# Mutating a nanobody against a Devosia Hpt domain

The target is an Hpt (histidine phosphotransfer) domain-containing protein from Devosia, and the sequence used here may be just one domain of it. The site is a mostly helical surface where hydrophobic side chains lie alongside a few polar ones.

Target sequence: MTEPVPFEITMAALREHFTTRARSEGEELKLLAGTVVVDETALKRIRRIAHSLAGAAAIFGMPAVSTEAADLEEAIVDGAPENDIASQSTLLADRLTNLGSCQPA

Starting nanobody: QVQLQESGGGLVQAGGSLRLSCKASGITSRDLIMTWYRQAPGKERELVALITYGGFTDTVDSVKGRFTISRDNVQNTVYLEMNNLKPEDTAVYYCNAASPKKPAEYWGQGTQVTVSS

The predicted pose of the binder on its target:
């Protein structure tokens, strides 16, 4: 009686950890998007969040997050207007905070 | 073929520190997730920390702030820095490499960490 349960449980646990972290970063990103016009520190933190998600989200089965995060990081690197960065940050934050939202706990 | 070798375990007093290493060979994919697990006697193996090739990291709440996962891409080594160790951290610590794209999962032999009061 051989179960593939150890590998599938491993991957499910890793995805859950990523999702929990990503939702938390989405909440942070909502706040940062509101201050990016007046706070250069917010811009740096937004870039760090975007970079991290761009490199990881597709691995965890969330390629839309990875694409949106990469676009946001590129916009910041390319010096896009801060209002565009705030808008993209808000859209990404909304996607992040809705990850895994199927059912109440 | 990925092969994982853990080292750095041992006996340490509570409040002490250890750094575990997991040297990986045969890595051919950037989609591998490197993970530390631990298993205390009579308990189920539990996740401790993970790191991706691109540098995304996370740790479980029970060790957050005390344990840090990192990697050295030149030496293909993943580290777990464990600070402020407690007797409940006593376990065999296992390094794992897994890919979500197919059932490619690799385990090390484990390294014992014993924290005495």

All structures and outcomes here are computed predictions, with no experimental check. Residues are numbered sequentially along each chain, without an antibody numbering scheme.

In the starting model, the binder's CDR1 rests on target Leu14, Ile59 and Phe60. CDR2 shares part of that patch and extends to target His17, Phe18, Arg21 and Ala56, while CDR3 meets target Phe7, Thr10, Met11 and Ile59. Each candidate is built on the running best, initially this design, and compared with it.

## T52K

T52K, in CDR2, comes out behind in the prediction. Binder Thr52 sits against target Phe60, and with lysine there the nanobody cannot be placed reliably. A long, charged side chain probably suits this hydrophobic spot poorly.

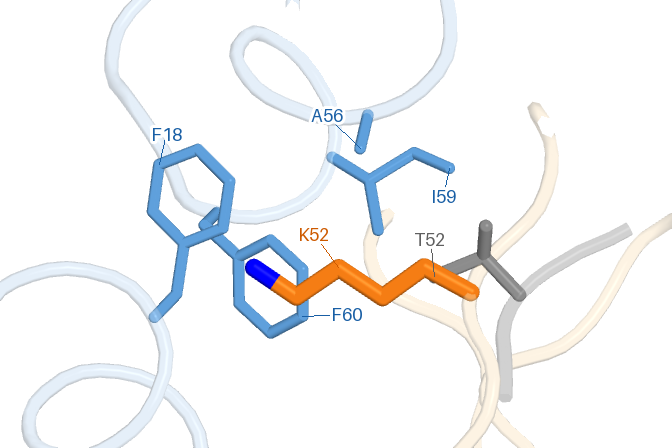
T52K laid onto the earlier pose, with the old side chain in gray, the new one in orange, and target Phe18, Ala56, Ile59 and Phe60 in blue. Throughout, dashed lines are the polar contacts of just the one model drawn; only those that persist from model to model count as bonds in the text.

## D31N+P100V+K102R

The candidate D31N+P100V+K102R falls behind the running best. Originally, Asp31 in CDR1 touches target Ile59, Pro100 in CDR3 touches target Met11 and Ile59, and binder Lys102 has no consistent partner. The new complex is too uncertain to interpret, so no single mutation can take the blame.

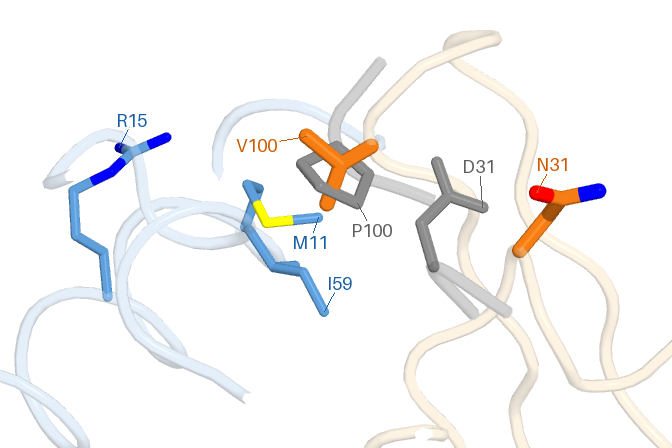
P100V and D31N with target Met11, Arg15 and Ile59.

## F56Y+T59E+A104L

F56Y+T59E+A104L comes out about level and is not kept. In CDR2, Tyr56 retains phenylalanine's contacts with target Phe18, Arg21 and Ala56, adds Phe60, and hydrogen-bonds to Arg21. Binder position 59 stays off the target, and 104 still only grazes target Phe7. Other CDR2 residues gain packing, but binder Pro100 loses target Met11, so gains and losses may cancel.

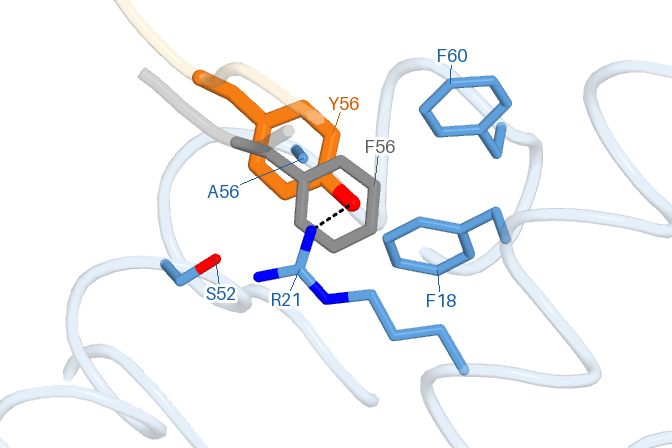
F56Y with target Phe18, Arg21, Ser52, Ala56 and Phe60.

## S99I

With S99I, in CDR3, the candidate comes out ahead and becomes the running best. The contacts don't explain why: both side chains merely brush target Phe7, and binder Leu50 loses its packing against target Leu14.

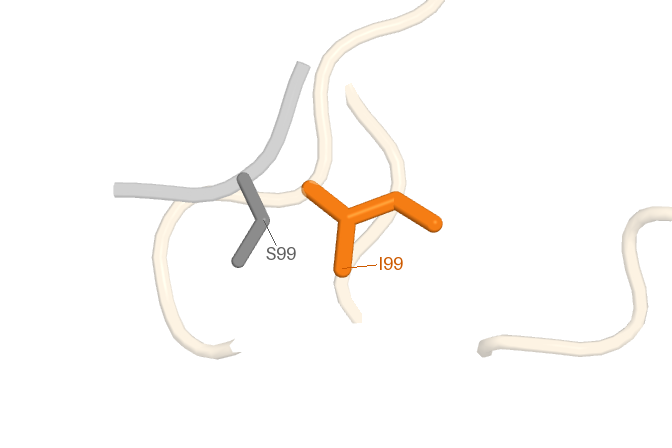
S99I, with no target residue near enough to be drawn.

## A98W

A98W lands far behind in the prediction. Ala98, in CDR3, lies just within reach of target Phe7 and Met11, and the tryptophan version has no dependable placement on the target. There may simply be no room for so large a ring.

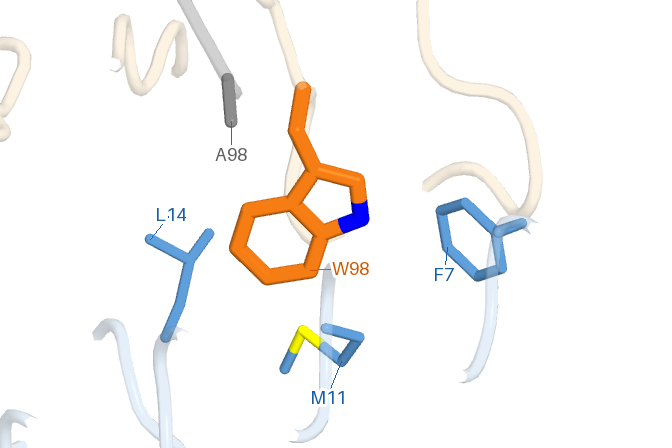
A98W with target Phe7, Met11 and Leu14.

## F56N

The CDR2 mutation F56N comes out far behind. Binder Phe56 lies against target Phe18, Arg21 and Ala56, whereas asparagine leaves the docking uncertain. A small polar amide presumably cannot replace the ring's broad packing surface.

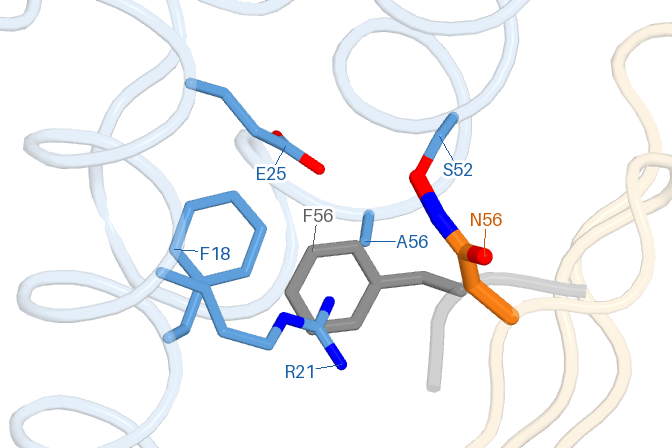
F56N with target Phe18, Arg21, Glu25, Ser52 and Ala56.

## T35H

T35H puts the candidate far behind the running best. Thr35, at the end of CDR1, only skims target Leu14, and with histidine no clear binding arrangement emerges. The bulkier ring may crowd the interface or disturb the nanobody's own packing.

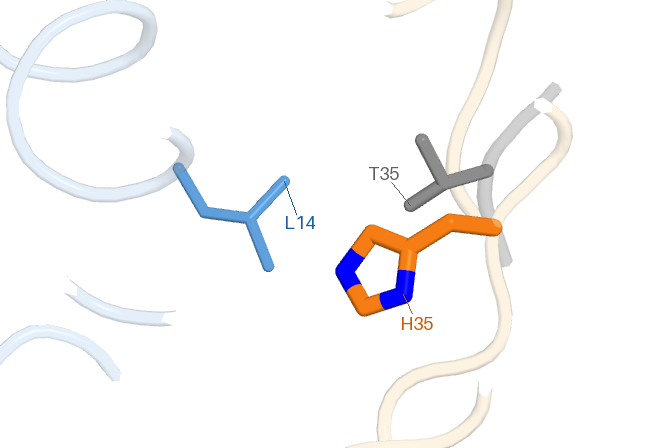
T35H with target Leu14.

## L50W

L50W finishes roughly even, so leucine stays. Leu50, in CDR2, makes only glancing contact with target Leu14, His17 and Phe60. Tryptophan settles against target Leu14, Phe18 and Phe60, but binder Thr52 loses its hold on that same Phe60, which suggests one contact is traded for another.

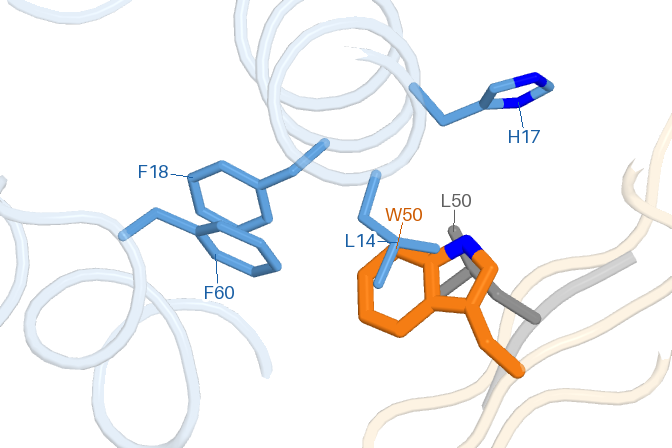
L50W with target Leu14, His17, Phe18 and Phe60.

## I33L+F56S+T59I

Together, I33L+F56S+T59I come out behind. Ile33, in CDR1, nestles among target Met11, Leu14, Ile59 and Phe60, binder Phe56 covers the patch around target Phe18, and binder Thr59 hardly reaches target His17. The candidate's position on the target is unresolved. Losing the ring is a plausible cause, given F56N, but it is not isolated here.

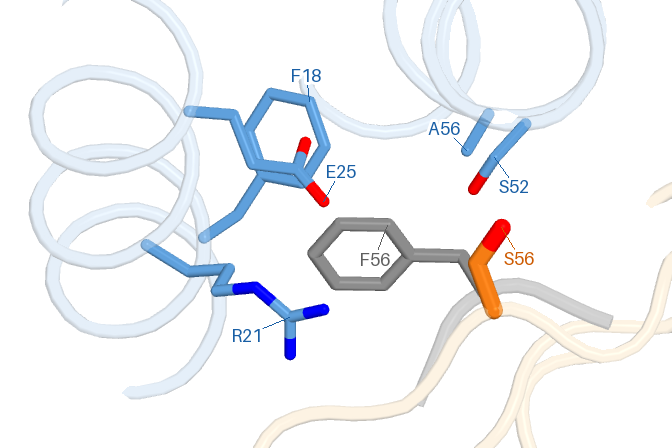
F56S laid onto the earlier pose, with target Phe18, Arg21, Glu25, Ser52 and Ala56.

## I99F

I99F leaves the prediction essentially unchanged, and the running best keeps Ile99. Like isoleucine, phenylalanine at this CDR3 position only grazes target Phe7, so the ring appears to find nothing more to pack against.

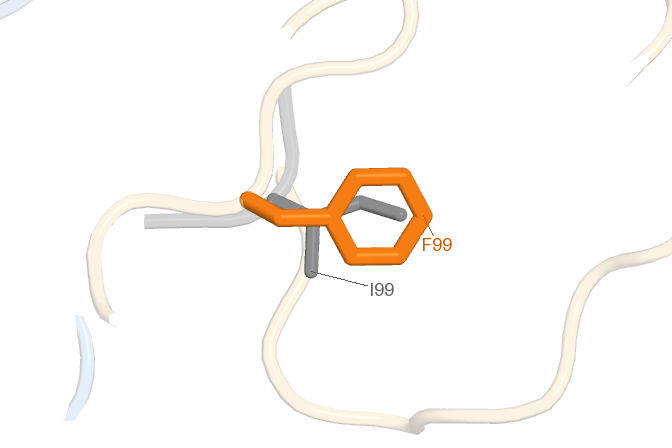
I99F, with no target residue close enough to show.

## L50Y

The L50Y candidate comes out about level and is set aside. Tyrosine turns leucine's light touches into packing against target Leu14 and Phe60, and hydrogen-bonds to the backbone of target Phe18. As with tryptophan, extra contacts at this position bring no evident advantage.

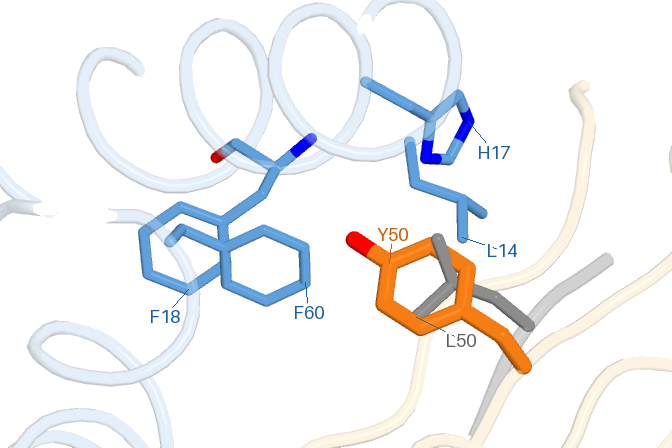
L50Y with target Leu14, His17, Phe18 and Phe60.

## D31S+I33Q+A104W

D31S+I33Q+A104W ends up far behind, and no trustworthy complex is predicted. In the running best, binder Asp31 and Ala104 only brush target Ile59 and Phe7, respectively, while binder Ile33 sits in the hydrophobic patch. A polar glutamine there is the natural suspect, though the other mutations may contribute.

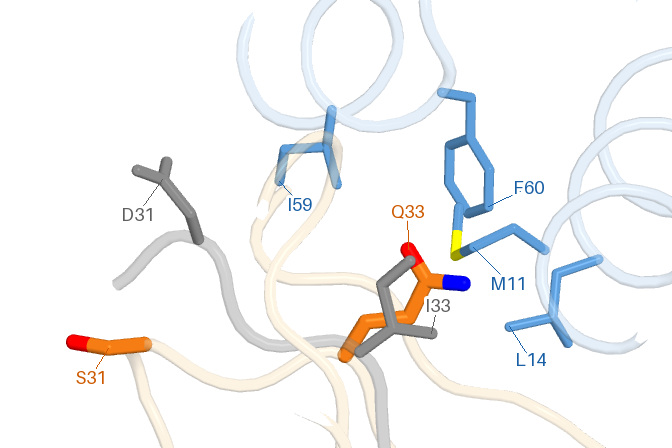
I33Q and D31S laid onto the earlier pose, with target Met11, Leu14, Ile59 and Phe60.

## T59D

T59D roughly ties with the running best and is not carried forward. Threonine at this CDR2 position scarcely touches target His17, and aspartate makes no lasting contact, as expected for a peripheral residue.

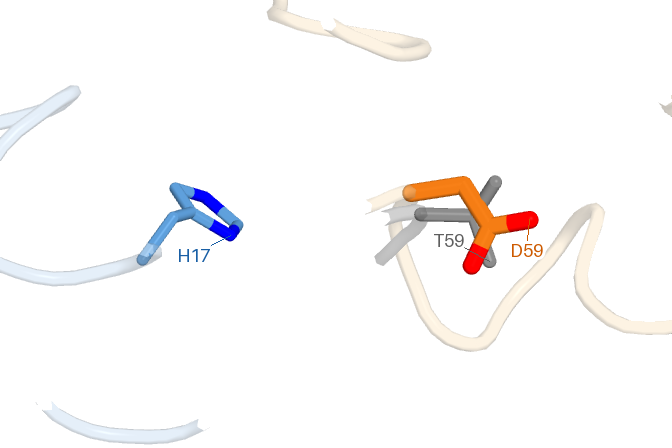
T59D with target His17.

## F56H

With F56H, the design comes out behind. Histidine keeps target Ala56 and hydrogen-bonds to target Ser52, but gives up packing on Phe18 and Arg21. Binder Thr57 also loses its backbone hydrogen bond to target Arg21, and binder Thr52 and Pro100 lose target Phe60 and Ile59, respectively. A smaller, more polar ring seems insufficient to seat CDR2.

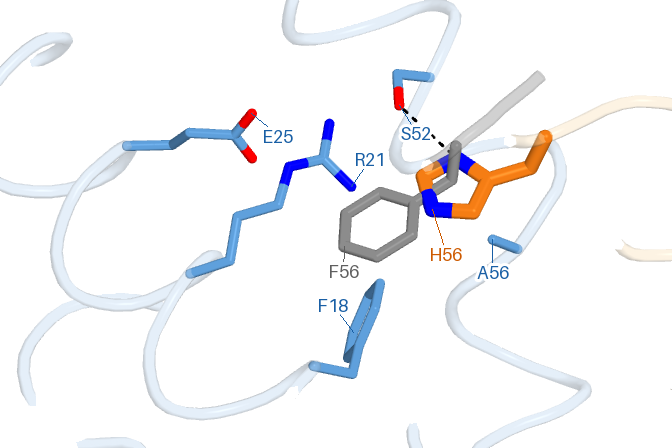
F56H with target Phe18, Arg21, Glu25, Ser52 and Ala56.

## F56W

F56W comes out ahead in the prediction and joins S99I in the running best. Tryptophan keeps target Phe18, Arg21 and Ala56 while also reaching Ser52 and Phe60. Its broad indole probably covers this patch more fully, and aromatic faces pack well against both phenylalanine and arginine.

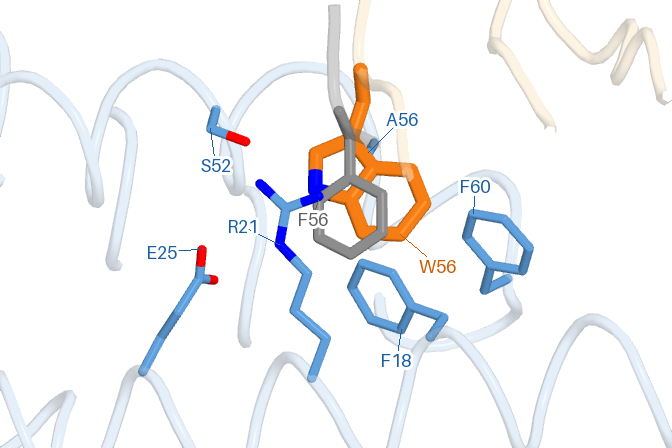
F56W with target Phe18, Arg21, Glu25, Ser52, Ala56 and Phe60.

## D58L

D58L, in CDR2, drops the candidate behind. Binder Asp58 hydrogen-bonds to target His17 and forms a salt bridge with target Arg21. Leucine only leans on that histidine, and binder Ile33 loses target Leu14. This polar edge of the site apparently prefers a polar partner.

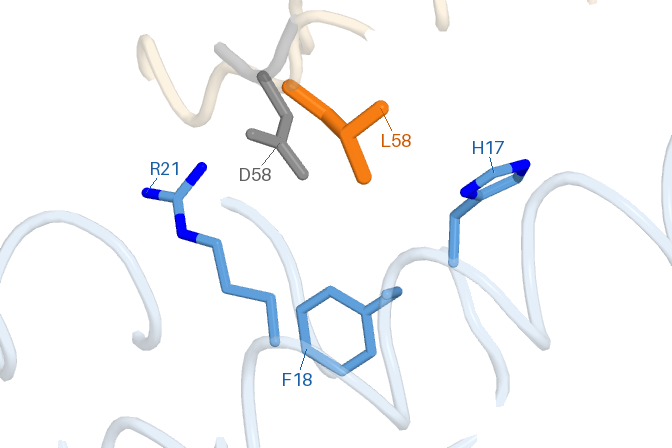
D58L with target His17, Phe18 and Arg21.

## L50I+P100F+E105Q

The combination L50I+P100F+E105Q comes out ahead, and all three mutations are carried forward. Binder Ile50 packs against target Leu14 and His17, which leucine only brushed. In CDR3, Phe100 keeps proline's contact with target Met11 and exchanges Ile59 for Leu14, Arg15 and Phe60.

Binder Gln105 retains glutamate's contacts with target Phe7 and Thr10, adding hydrogen bonds to target Glu3 and the Val5 backbone. Unlike a carboxylate, its amide can donate hydrogen bonds and would not repel Glu3. The binder's framework joins in too, with Arg45 on target Val5 and Trp107 on target Pro4 and Val5. Any of these changes could help, and their contributions cannot be separated.

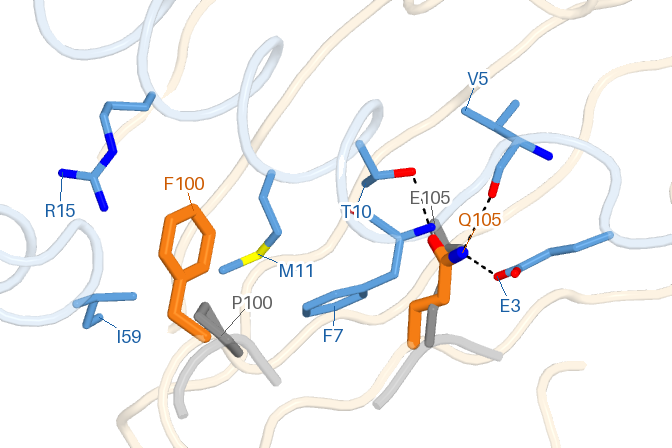
E105Q and P100F with target Glu3, Val5, Phe7, Thr10, Met11, Arg15 and Ile59.

## I99S

I99S, which restores the original serine, comes out ahead and is kept. Isoleucine grazes target Phe7, serine grazes Phe7 and Met11, and binder Trp56 loses target Ser52, so the contacts offer little explanation. Since the opposite swap helped earlier, the preference here may depend on the surrounding mutations.

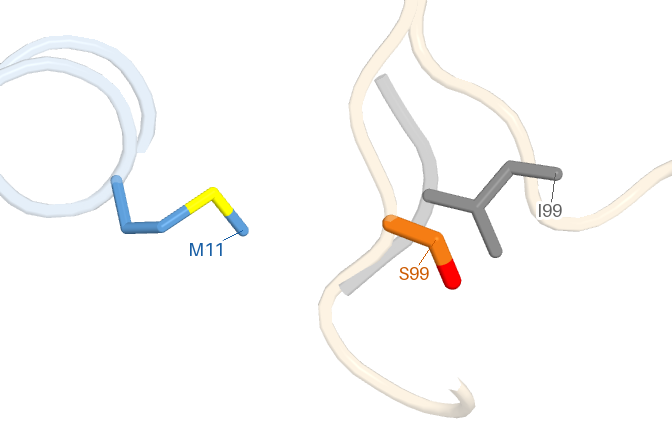
I99S with target Met11.

## The final design: L50I+F56W+P100F+E105Q

The best design overall carries L50I+F56W+P100F+E105Q. It comes out far ahead of the start, with a confidently predicted interface.

Final sequence: QVQLQESGGGLVQAGGSLRLSCKASGITSRDLIMTWYRQAPGKERELVAIITYGGWTDTVDSVKGRFTISRDNVQNTVYLEMNNLKPEDTAVYYCNAASFKKPAQYWGQGTQVTVSS

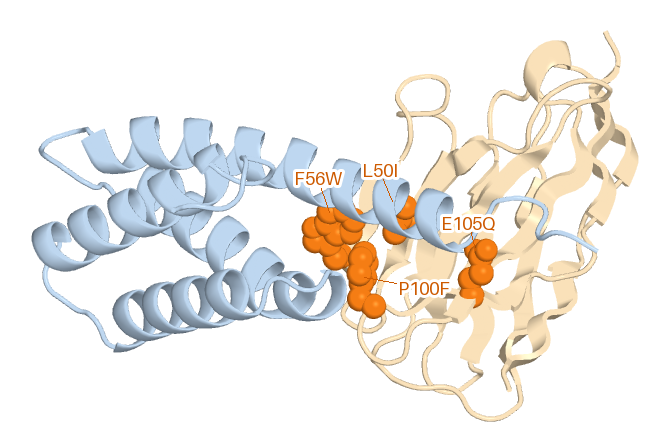
The whole final complex, with the target in pale blue, the binder in pale orange, and the side chains changed by L50I+F56W+P100F+E105Q as orange spheres.

## What this target wants from a binder

The predictions favor a large aromatic at binder position 56, with tryptophan the best of those tried, against target Phe18, Arg21, Ala56 and Phe60. They also favor hydrophobic cover over target Met11, Leu14, Ile59 and Phe60, supplied by binder Ile33, Ile50 and Phe100 alongside the small Thr52.

Around that core, the favored design uses polar partners. Binder Asp58 hydrogen-bonds to target His17, the binder's Thr57 backbone to target Arg21, and binder Gln105 to target Thr10 and the Val5 backbone. Binder Pro103 covers target Phe7, while framework Arg45 and Trp107 meet target Pro4 and Val5. The support for binder Ile50, Phe100 and Gln105 applies only to the group.

On the binder, the predictions argue against smaller polar residues at 56, lysine at 52, leucine at 58, added bulk at 35 or 98 and, less certainly, a polar residue at 33. Aromatics at 50 and an acidic residue at 59 bring no predicted gain, and position 99 is worth rechecking whenever its neighbors change.